Target, the small subunit of phosphomevalonate dehydratase: MEIKGRSISKGIVEGEALVSHKPISFLGGVNKEGIVVDRESDIYGKSIKDRILVFPTGKGSTVGSYVIYALGRKGILKGIVNRECEPIVATGAILGRIPLVDNIDISKIETGDWVVLDGDKGIVKIYKRD

Starting binder, a 120-residue nanobody (VHH): QVQLQESGGGLVQAGGSLRLSCAASGSLSGILKMGWYRQAPGKQRELVAAITNTDIELYANSVKGRFTISRDNAANTVYLQMNSLKPEDTAVYYCNVERQITSDLSEQYWGQGTQVTVSS

In silico complex, binder last:
Amino acid sequence: MEIKGRSISKGIVEGEALVSHKPISFLGGVNKEGIVVDRESDIYGKSIKDRILVFPTGKGSTVGSYVIYALGRKGILKGIVNRECEPIVATGAILGRIPLVDNIDISKIETGDWVVLDGDKGIVKIYKRD
Amino acid sequence: QVQLQESGGGLVQAGGSLRLSCAASGSLSGILKMGWYRQAPGKQRELVAAITNTDIELYANSVKGRFTISRDNAANTVYLQMNSLKPEDTAVYYCNVERQITSDLSEQYWGQGTQVTVSS
Repeated sequence: MEIKGRSISKGIVEGEALVSHKPISFLGGVNKEGIVVDRESDIYGKSIKDRILVFPTGKGSTVGSYVIYALGRKGILKGIVNRECEPIVATGAILGRIPLVDNIDISKIETGDWVVLDGDKGIVKIYKRD
Repeated sequence: QVQLQESGGGLVQAGGSLRLSCAASGSLSGILKMGWYRQAPGKQRELVAAITNTDIELYANSVKGRFTISRDNAANTVYLQMNSLKPEDTAVYYCNVERQITSDLSEQYWGQGTQVTVSS
């Protein structure tokens, strides 16, 4: 399945989807190894490393842009798909060179799906495991 | 409800070093980050460095490789080691704590500021 969205940050990556149905705060929500440590998160305890992180939108502190940048530079956060990207996540992704496409109906993506994220064309390709 | 005590500012020659420290006291549950911002005359306050409660170190691009942030959790104290100082680093440096109040609300707390002046 292929969905056309909006290119926010360029680059092409692929990986297994990790889907959160709740907004994510990067300040305090993800540790330096890429583990989700926010106990209120529906993906608590999961690793974002080597995955395409799928969530509706970001929330929280403007410092979140710096956190996203740091995780991108370490190779931990490699790609983002949003329903609607907000400026903090967009800024962090662009500066961190993390491909990002938004305007995606994320209800079509499940954790474990294989995702090809084309940030240059604004396209998300979804390959179901079933 | 958070009190911040900064120290270590002053006048230094270009190429020199200073170490800032900031001790936090009061209501310290829920700290999300501790660090420093700076403000030069006529400019907006900008993040210099911070360390998060999840041990992520954050740096402004202008200070990477020259400044190092560290923390003593037992003393609730954060340190900024500033090496290879340039005249462009001249500013008032403010200690900052961001603290989570509710799941959807955080607050920031600020020190009084300490002047760092780098002469050429």

The site combines target loops with a helical stretch bearing Val63, Tyr66 and Val67. Numbering is sequential along each chain and follows no antibody scheme. Every structure and binding outcome here is a computational estimate, and none has been checked by experiment.

In the starting design, binder Leu32 and Lys33 of CDR1 and Thr52 of CDR2 gather around target Leu27. Further along CDR2, Thr54, Asp55 and Ile56 follow the target loop from Gly28 to Lys32. Binder Leu58 and framework Leu47 lie against the helix, and framework Lys64 hydrogen-bonds to target Tyr69. CDR3 supplies polar contacts, from Glu98 to target Ser61 and from Asp104 to target Lys59. Each variant is made from the best design so far, the incumbent, and compared with it.

The first variant carries L58N, replacing a CDR2 leucine that rests against Tyr66 and Val67 on the target helix. Predicted affinity decreases sharply, and the starting design remains the incumbent. The variant has no reliable pose from which to read new contacts. Asparagine is close to leucine in size but polar, so it is probably a poor cover for an aromatic ring and a valine.

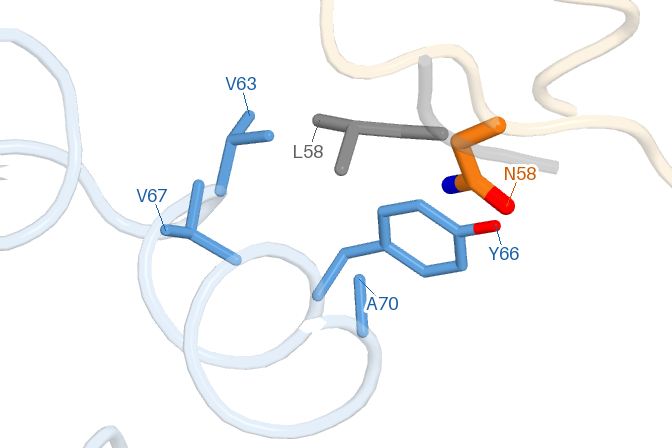
L58N beside target Val63, Tyr66, Val67 and Ala70, with the old side chain gray, the new one orange and target residues blue. Only one of the repeated predictions is pictured each time, with dashes for its possible hydrogen bonds; the text goes by what most predictions agree on, which may be fewer bonds.

L32F, N53Q and E98H come together. In the incumbent, Leu32 contacts target Leu27, Asn53 grazes target Gly28, and Glu98 hydrogen-bonds to target Ser61. The combination is computed to be strongly unfavorable and is dropped. The binder can no longer be placed with confidence. Crowding near target Leu27 or loss of the hydrogen bond could be responsible, but the changes cannot be judged separately.

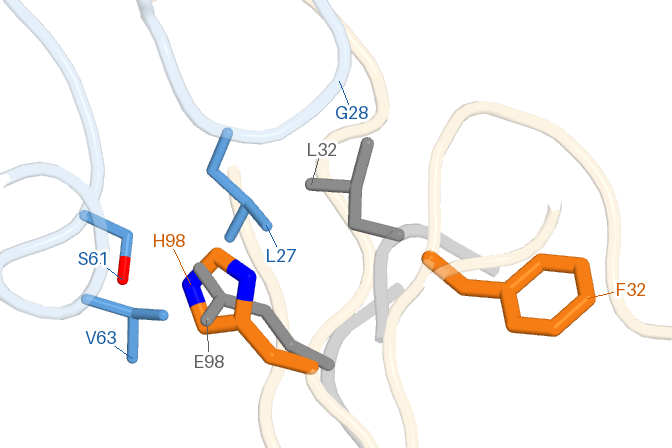
E98H and L32F, laid onto the earlier design's pose, with target Leu27, Gly28, Ser61 and Val63.

D55N removes the charge from a CDR2 aspartate lying against target Lys32. This change is expected to hurt binding and is not kept. How the variant sits on the target is uncertain. Because the amide has nearly the shape of the carboxylate, a plausible cause is lost attraction to the lysine, although the starting model shows packing there and no salt bridge.

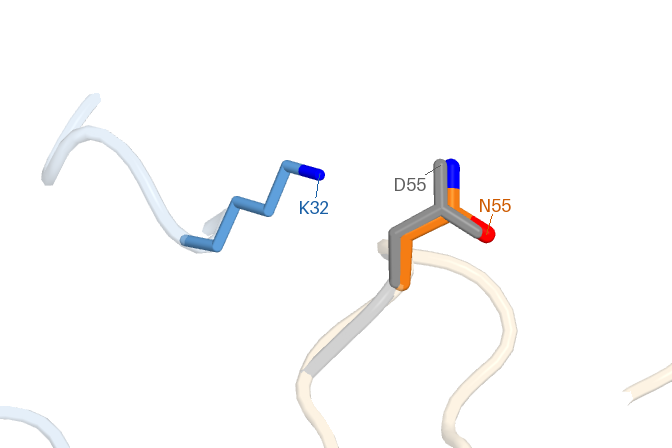
D55N next to target Lys32.

Next door, I56F puts an aromatic ring in place of an isoleucine that touches target Asn31 and Lys32. Predicted affinity increases greatly, and this variant becomes the incumbent. Phe56 keeps those loop contacts and also reaches Val67, Ala70 and Leu71 on the target helix. The longer, flat side chain appears to fill a largely hydrophobic space between loop and helix. Elsewhere, binder Ser103 gains a backbone hydrogen bond to target Lys59, while binder Lys64 loses its bond to target Tyr69.

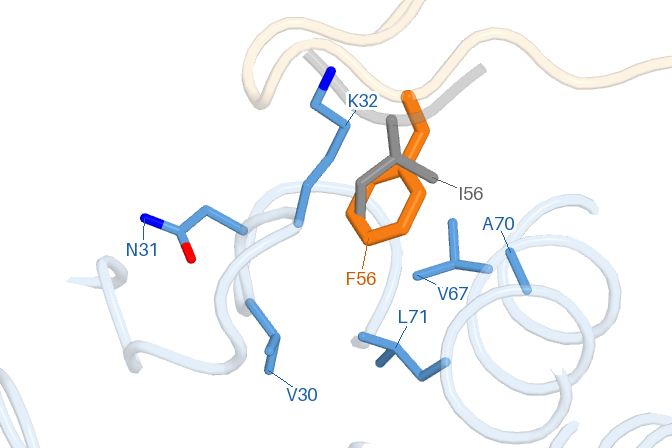
I56F among target Val30, Asn31, Lys32, Val67, Ala70 and Leu71.

The next variant combines D55G, L58V and S103L. Binder Asp55 lies against target Lys32, binder Leu58 covers target Tyr66 and Val67, and binder Ser103 makes the backbone bond to target Lys59. Together the changes are predicted to impair binding severely, so none is retained. No dependable pose emerges. A lost charge at 55 and a shorter reach at 58 would fit the earlier single changes, though neither is isolated here.

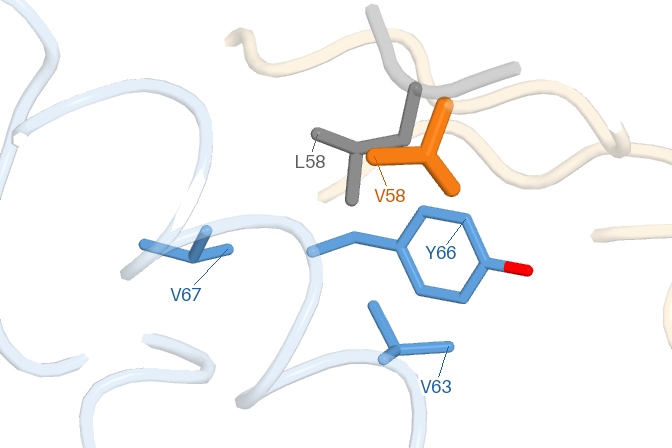
L58V with target Val63, Tyr66 and Val67.

T52S takes a methyl group from the CDR2 threonine that sits against target Leu27. Predicted affinity decreases steeply, and Thr52 stays. The serine makes only glancing contact with that leucine. Since the hydroxyl survives the change, the methyl probably matters, either by packing directly or by holding the side chain in a useful orientation.

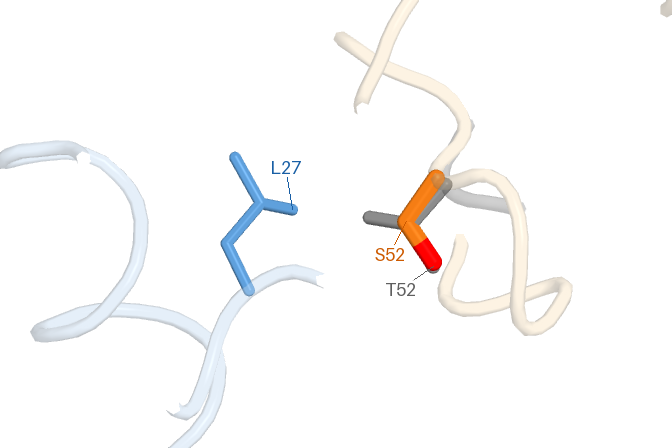
T52S beside target Leu27.

L28I in CDR1 joins Q100K and S106N in CDR3, all at positions with no consistent target contact. The set is predicted to improve binding, and all three changes pass into the incumbent. Lys100 forms salt bridges with target Asp38 and Glu40, Asn106 brushes target Gly60 and Ser61, and Ile28 still makes no steady contact. Binder Glu98 also comes to rest on target Leu27. Pairing a positive charge with the acidic loop is the likeliest explanation, but Q100K is not tested alone.

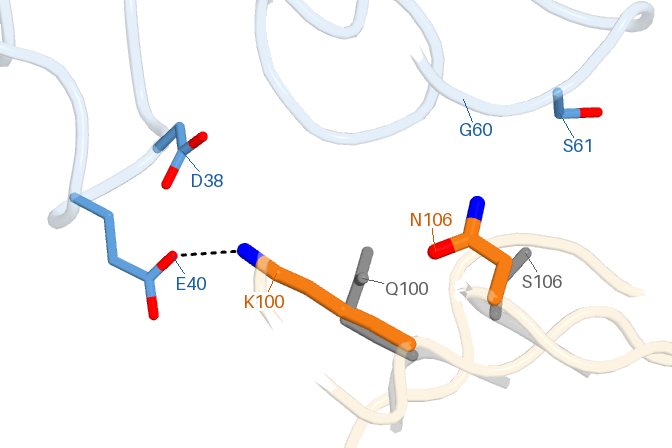
Q100K and S106N with target Asp38, Glu40, Gly60 and Ser61.

F56N substitutes a small amide for the ring that spans target Asn31, Lys32, Val67, Ala70 and Leu71. The change is computed to be highly unfavorable, and the incumbent stands. The model finds no convincing placement for this variant. Asparagine presumably lacks both the reach and the nonpolar surface needed to cover the helix side of this space.

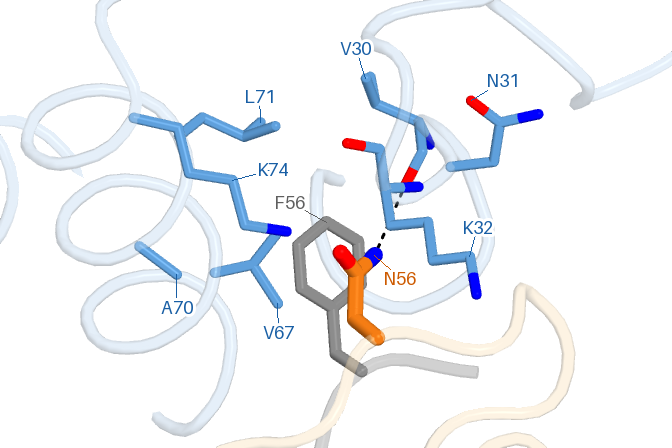
F56N among target Val30, Asn31, Lys32, Val67, Ala70, Leu71 and Lys74.

In CDR1, K33W replaces a lysine that contacts target Leu27 and Val63. It is predicted to diminish binding greatly and is set aside. Tryptophan touches the same target residues, but binder Glu98 loses its packing against target Leu27, and binder Lys100 loses its salt bridge to target Asp38. The rigid indole may displace its neighbors without finding any new partner, even though the surface it faces is hydrophobic.

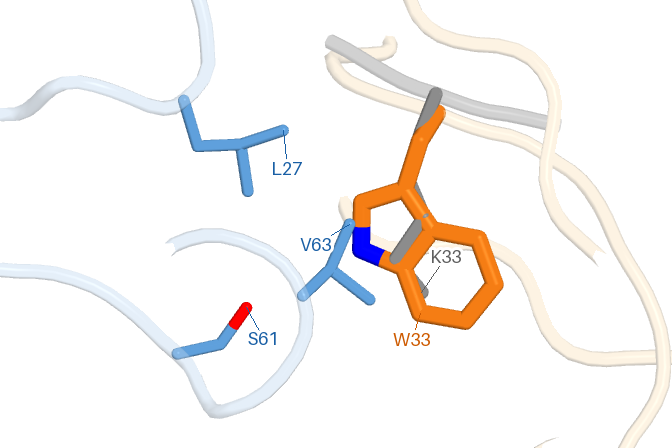
K33W with target Leu27, Ser61 and Val63.

D104Y changes a CDR3 aspartate that by now only skims target Lys59. Predicted affinity decreases, so Asp104 is kept. The tyrosine lies against target Pro23 and Lys59, and binder Ser103 adds a hydrogen bond to target Glu40. These added contacts do not explain the result, though giving up a negative charge near the lysine may contribute.

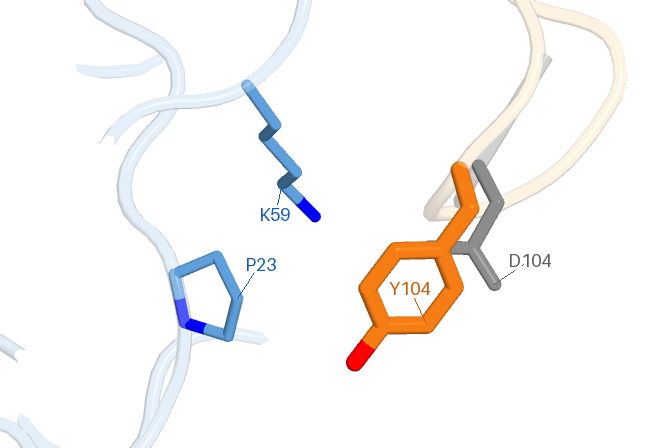
D104Y beside target Pro23 and Lys59.

F56I restores the starting isoleucine where phenylalanine bridges the target's Asn31–Lys32 loop and its helix. The reversion is expected to hurt binding badly and is not adopted. Ile56 holds target Asn31, Lys32 and Leu71 but misses Val67 and Ala70. Binder Leu58 picks up contact with target Val67, while binder Lys100 parts from target Asp38. The ring's broader coverage of the helix seems to matter with the altered CDR3 as well.

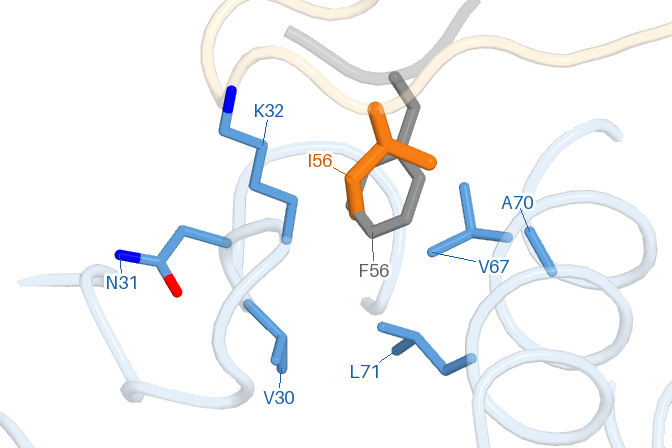
F56I among target Val30, Asn31, Lys32, Val67, Ala70 and Leu71.

K33S puts a short polar side chain in place of the lysine lying on target Leu27 and Val63. This is predicted to boost binding, and Ser33 joins the incumbent. The serine itself hardly meets either residue, but binder Ala50 now packs against target Val63 and binder Leu58 against target Val67. The salt bridge from binder Lys100 to target Asp38 is lost. Read alongside K33W, this suggests that less bulk at 33 lets CDR2 settle onto the helix. Removing a charge from a nonpolar patch may also help.

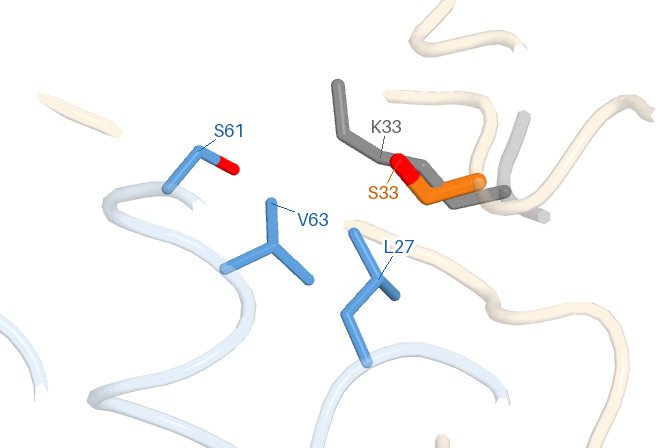
K33S with target Leu27, Ser61 and Val63.

E98P alters the CDR3 glutamate that leans on target Leu27 and hydrogen-bonds to target Ser61. A large decrease in predicted affinity follows, and Glu98 remains. The pose is too uncertain to assign contacts. Proline cannot make the glutamate's hydrogen bond, and its constrained backbone may also distort the base of CDR3.

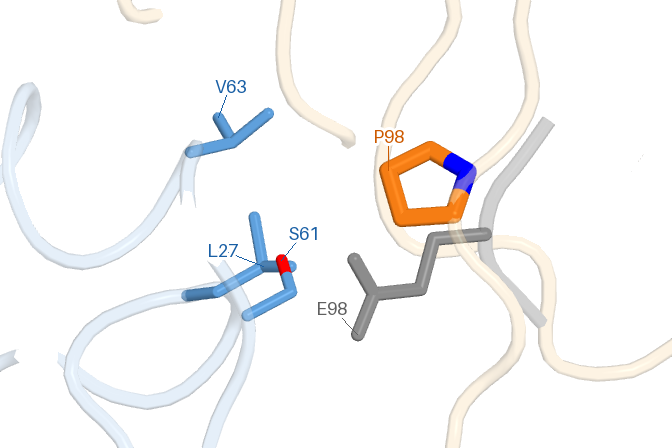
E98P with target Leu27, Ser61 and Val63.

L32Y brings a phenol ring to the CDR1 position where leucine meets target Leu27. The change is computed to be unfavorable and is left out. Tyr32 keeps that contact and extends to target Gly28, so lost packing is not an evident cause. The ring may fit less comfortably than leucine, or its hydroxyl may be costly to shield from water.

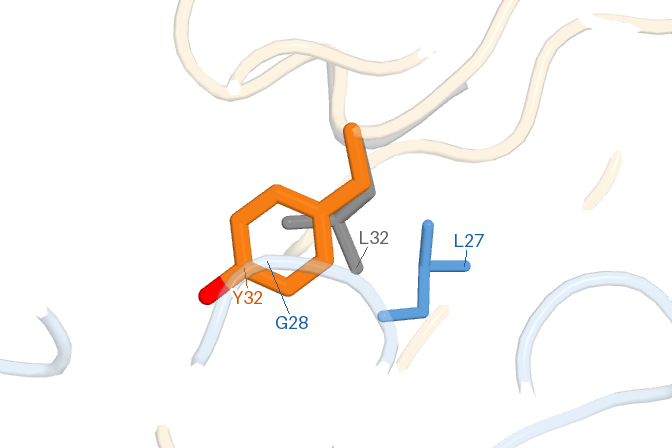
L32Y beside target Leu27 and Gly28.

T52W, N53Q and T54S change consecutive CDR2 residues. Thr52 contacts target Leu27, Asn53 lightly touches target Gly28, and Thr54 sits on target Gly28 and Asn31 while hydrogen-bonding to the backbone of target Val30. The variant is predicted to impair binding heavily, leaving the incumbent in place. It yields no trustworthy pose. Tryptophan may be too large for a spot where serine seems too small, but the other two changes could share the blame.

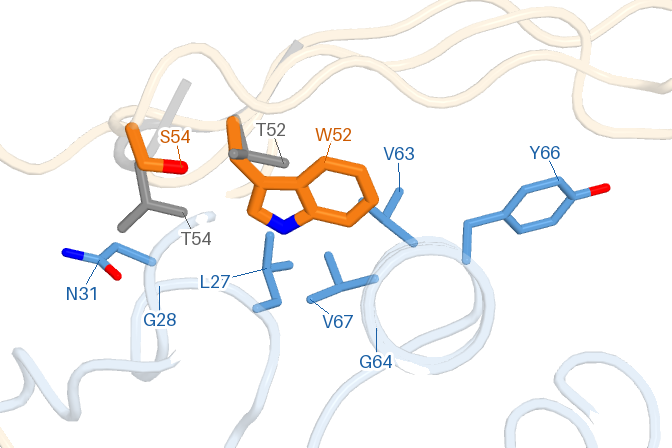
T52W and T54S, laid onto the earlier design's pose, with target Leu27, Gly28, Asn31, Val63, Gly64, Tyr66 and Val67.

F56L offers a branched aliphatic side chain in place of the ring contacting target Asn31, Lys32, Val67, Ala70 and Leu71. Predicted affinity decreases markedly, and Phe56 is retained. Leucine reaches only Lys32 and Val67 of that group. Binder Ser33 gains packing on target Leu27 and binder Lys100 regains target Asp38, but binder Lys64 comes close to the like-charged target Arg73. Hydrophobicity alone appears insufficient at 56 without the ring's size and shape.

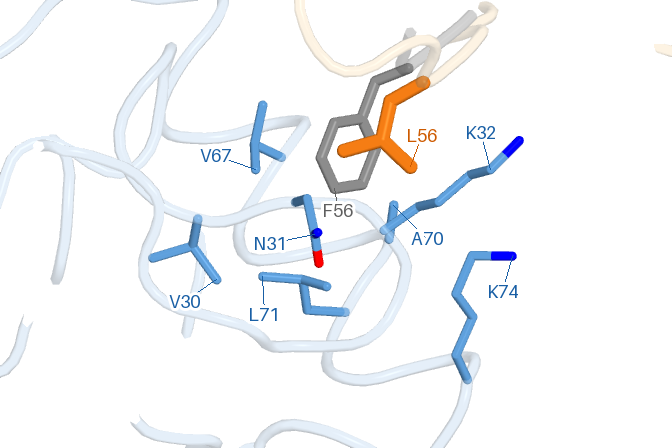
F56L among target Val30, Asn31, Lys32, Val67, Ala70, Leu71 and Lys74.

Another variant combines L32F, S103I and Q108D. Beforehand, Leu32 rests on target Leu27, Ser103 makes its backbone bond to target Lys59, and Gln108 just reaches target Ser61. These changes are expected to hurt binding greatly and are discarded. Phe32 contacts target Leu27 and Gly28, Ile103 keeps the backbone bond and lies against target Glu40, and Asp108 has no stable partner. The contacts give no clear cause, although an aromatic residue at 32 echoes L32Y, and isoleucine is a poor chemical match for a carboxylate.

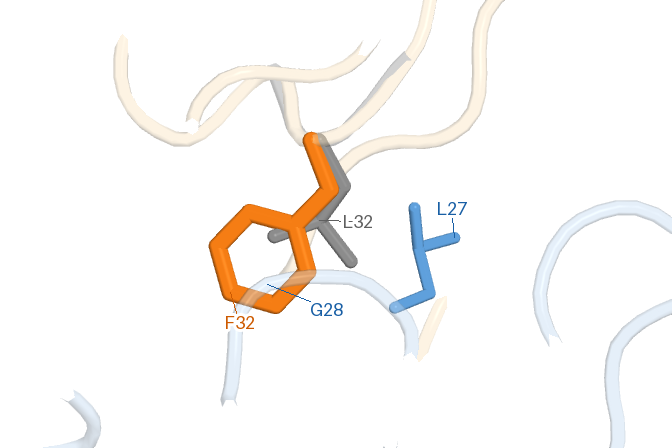
L32F beside target Leu27 and Gly28.

F56I is tried again, now with Ser33 present, replacing the ring that links target Asn31 and Lys32 to Val67, Ala70 and Leu71. It is predicted to diminish binding sharply, and the incumbent holds. Isoleucine keeps only the loop contacts. Binder Thr54 adds packing on target Val30, but binder Ala50 comes away from target Val63. This again suggests that the ring anchors CDR2 to the helix.

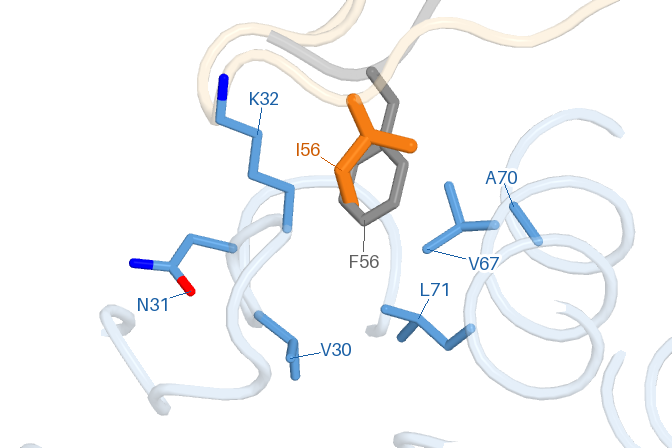
F56I with target Val30, Asn31, Lys32, Val67, Ala70 and Leu71.

The best design overall carries L28I, K33S, I56F, Q100K and S106N. Its interface is modelled with confidence, and its predicted affinity is far higher than that of the starting nanobody.

Final sequence: QVQLQESGGGLVQAGGSLRLSCAASGSISGILSMGWYRQAPGKQRELVAAITNTDFELYANSVKGRFTISRDNAANTVYLQMNSLKPEDTAVYYCNVERKITSDLNEQYWGQGTQVTVSS

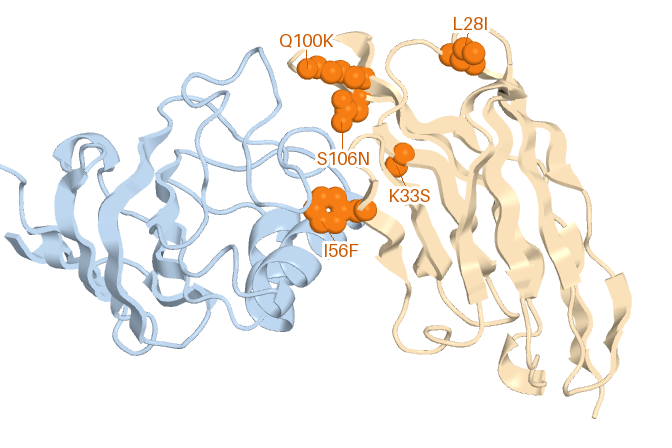
The whole final complex, with the target pale blue, the binder pale orange and side chains that differ from the start as orange spheres.

Against this target, the predictions favor a closely fitted hydrophobic center built mainly from CDR2. The clearest preference is for phenylalanine at binder position 56, spanning the target's Asn31–Lys32 loop and helix residues Val67, Ala70 and Leu71. Binder Leu58, Leu47 and Ala50 cover more of the helix with nonpolar side chains. Around target Leu27, the favored binder residues are threonine at 52, leucine at 32 and a small residue such as serine at 33.

Around that center, the predictions favor keeping binder Asp55 near target Lys32, binder Glu98 bonded to target Ser61, and aspartate over tyrosine at 104. The best model also has hydrogen bonds from binder Thr54 to the backbone of target Val30 and from the backbone of binder Ser103 to target Lys59. Binder Lys100 pairs with target Glu40, though its benefit is inferred from a combined change.

The changes computed to be unfavorable, and so best avoided, are aliphatic or small polar residues at 56, a polar amide at 58, loss of the methyl at 52, bulky aromatics at 32 or 33, and proline at 98. Extra contacts alone are a poor guide: tyrosine at 32 or 104 touches more of the target yet lowers predicted affinity, while serine at 33 touches less and raises it.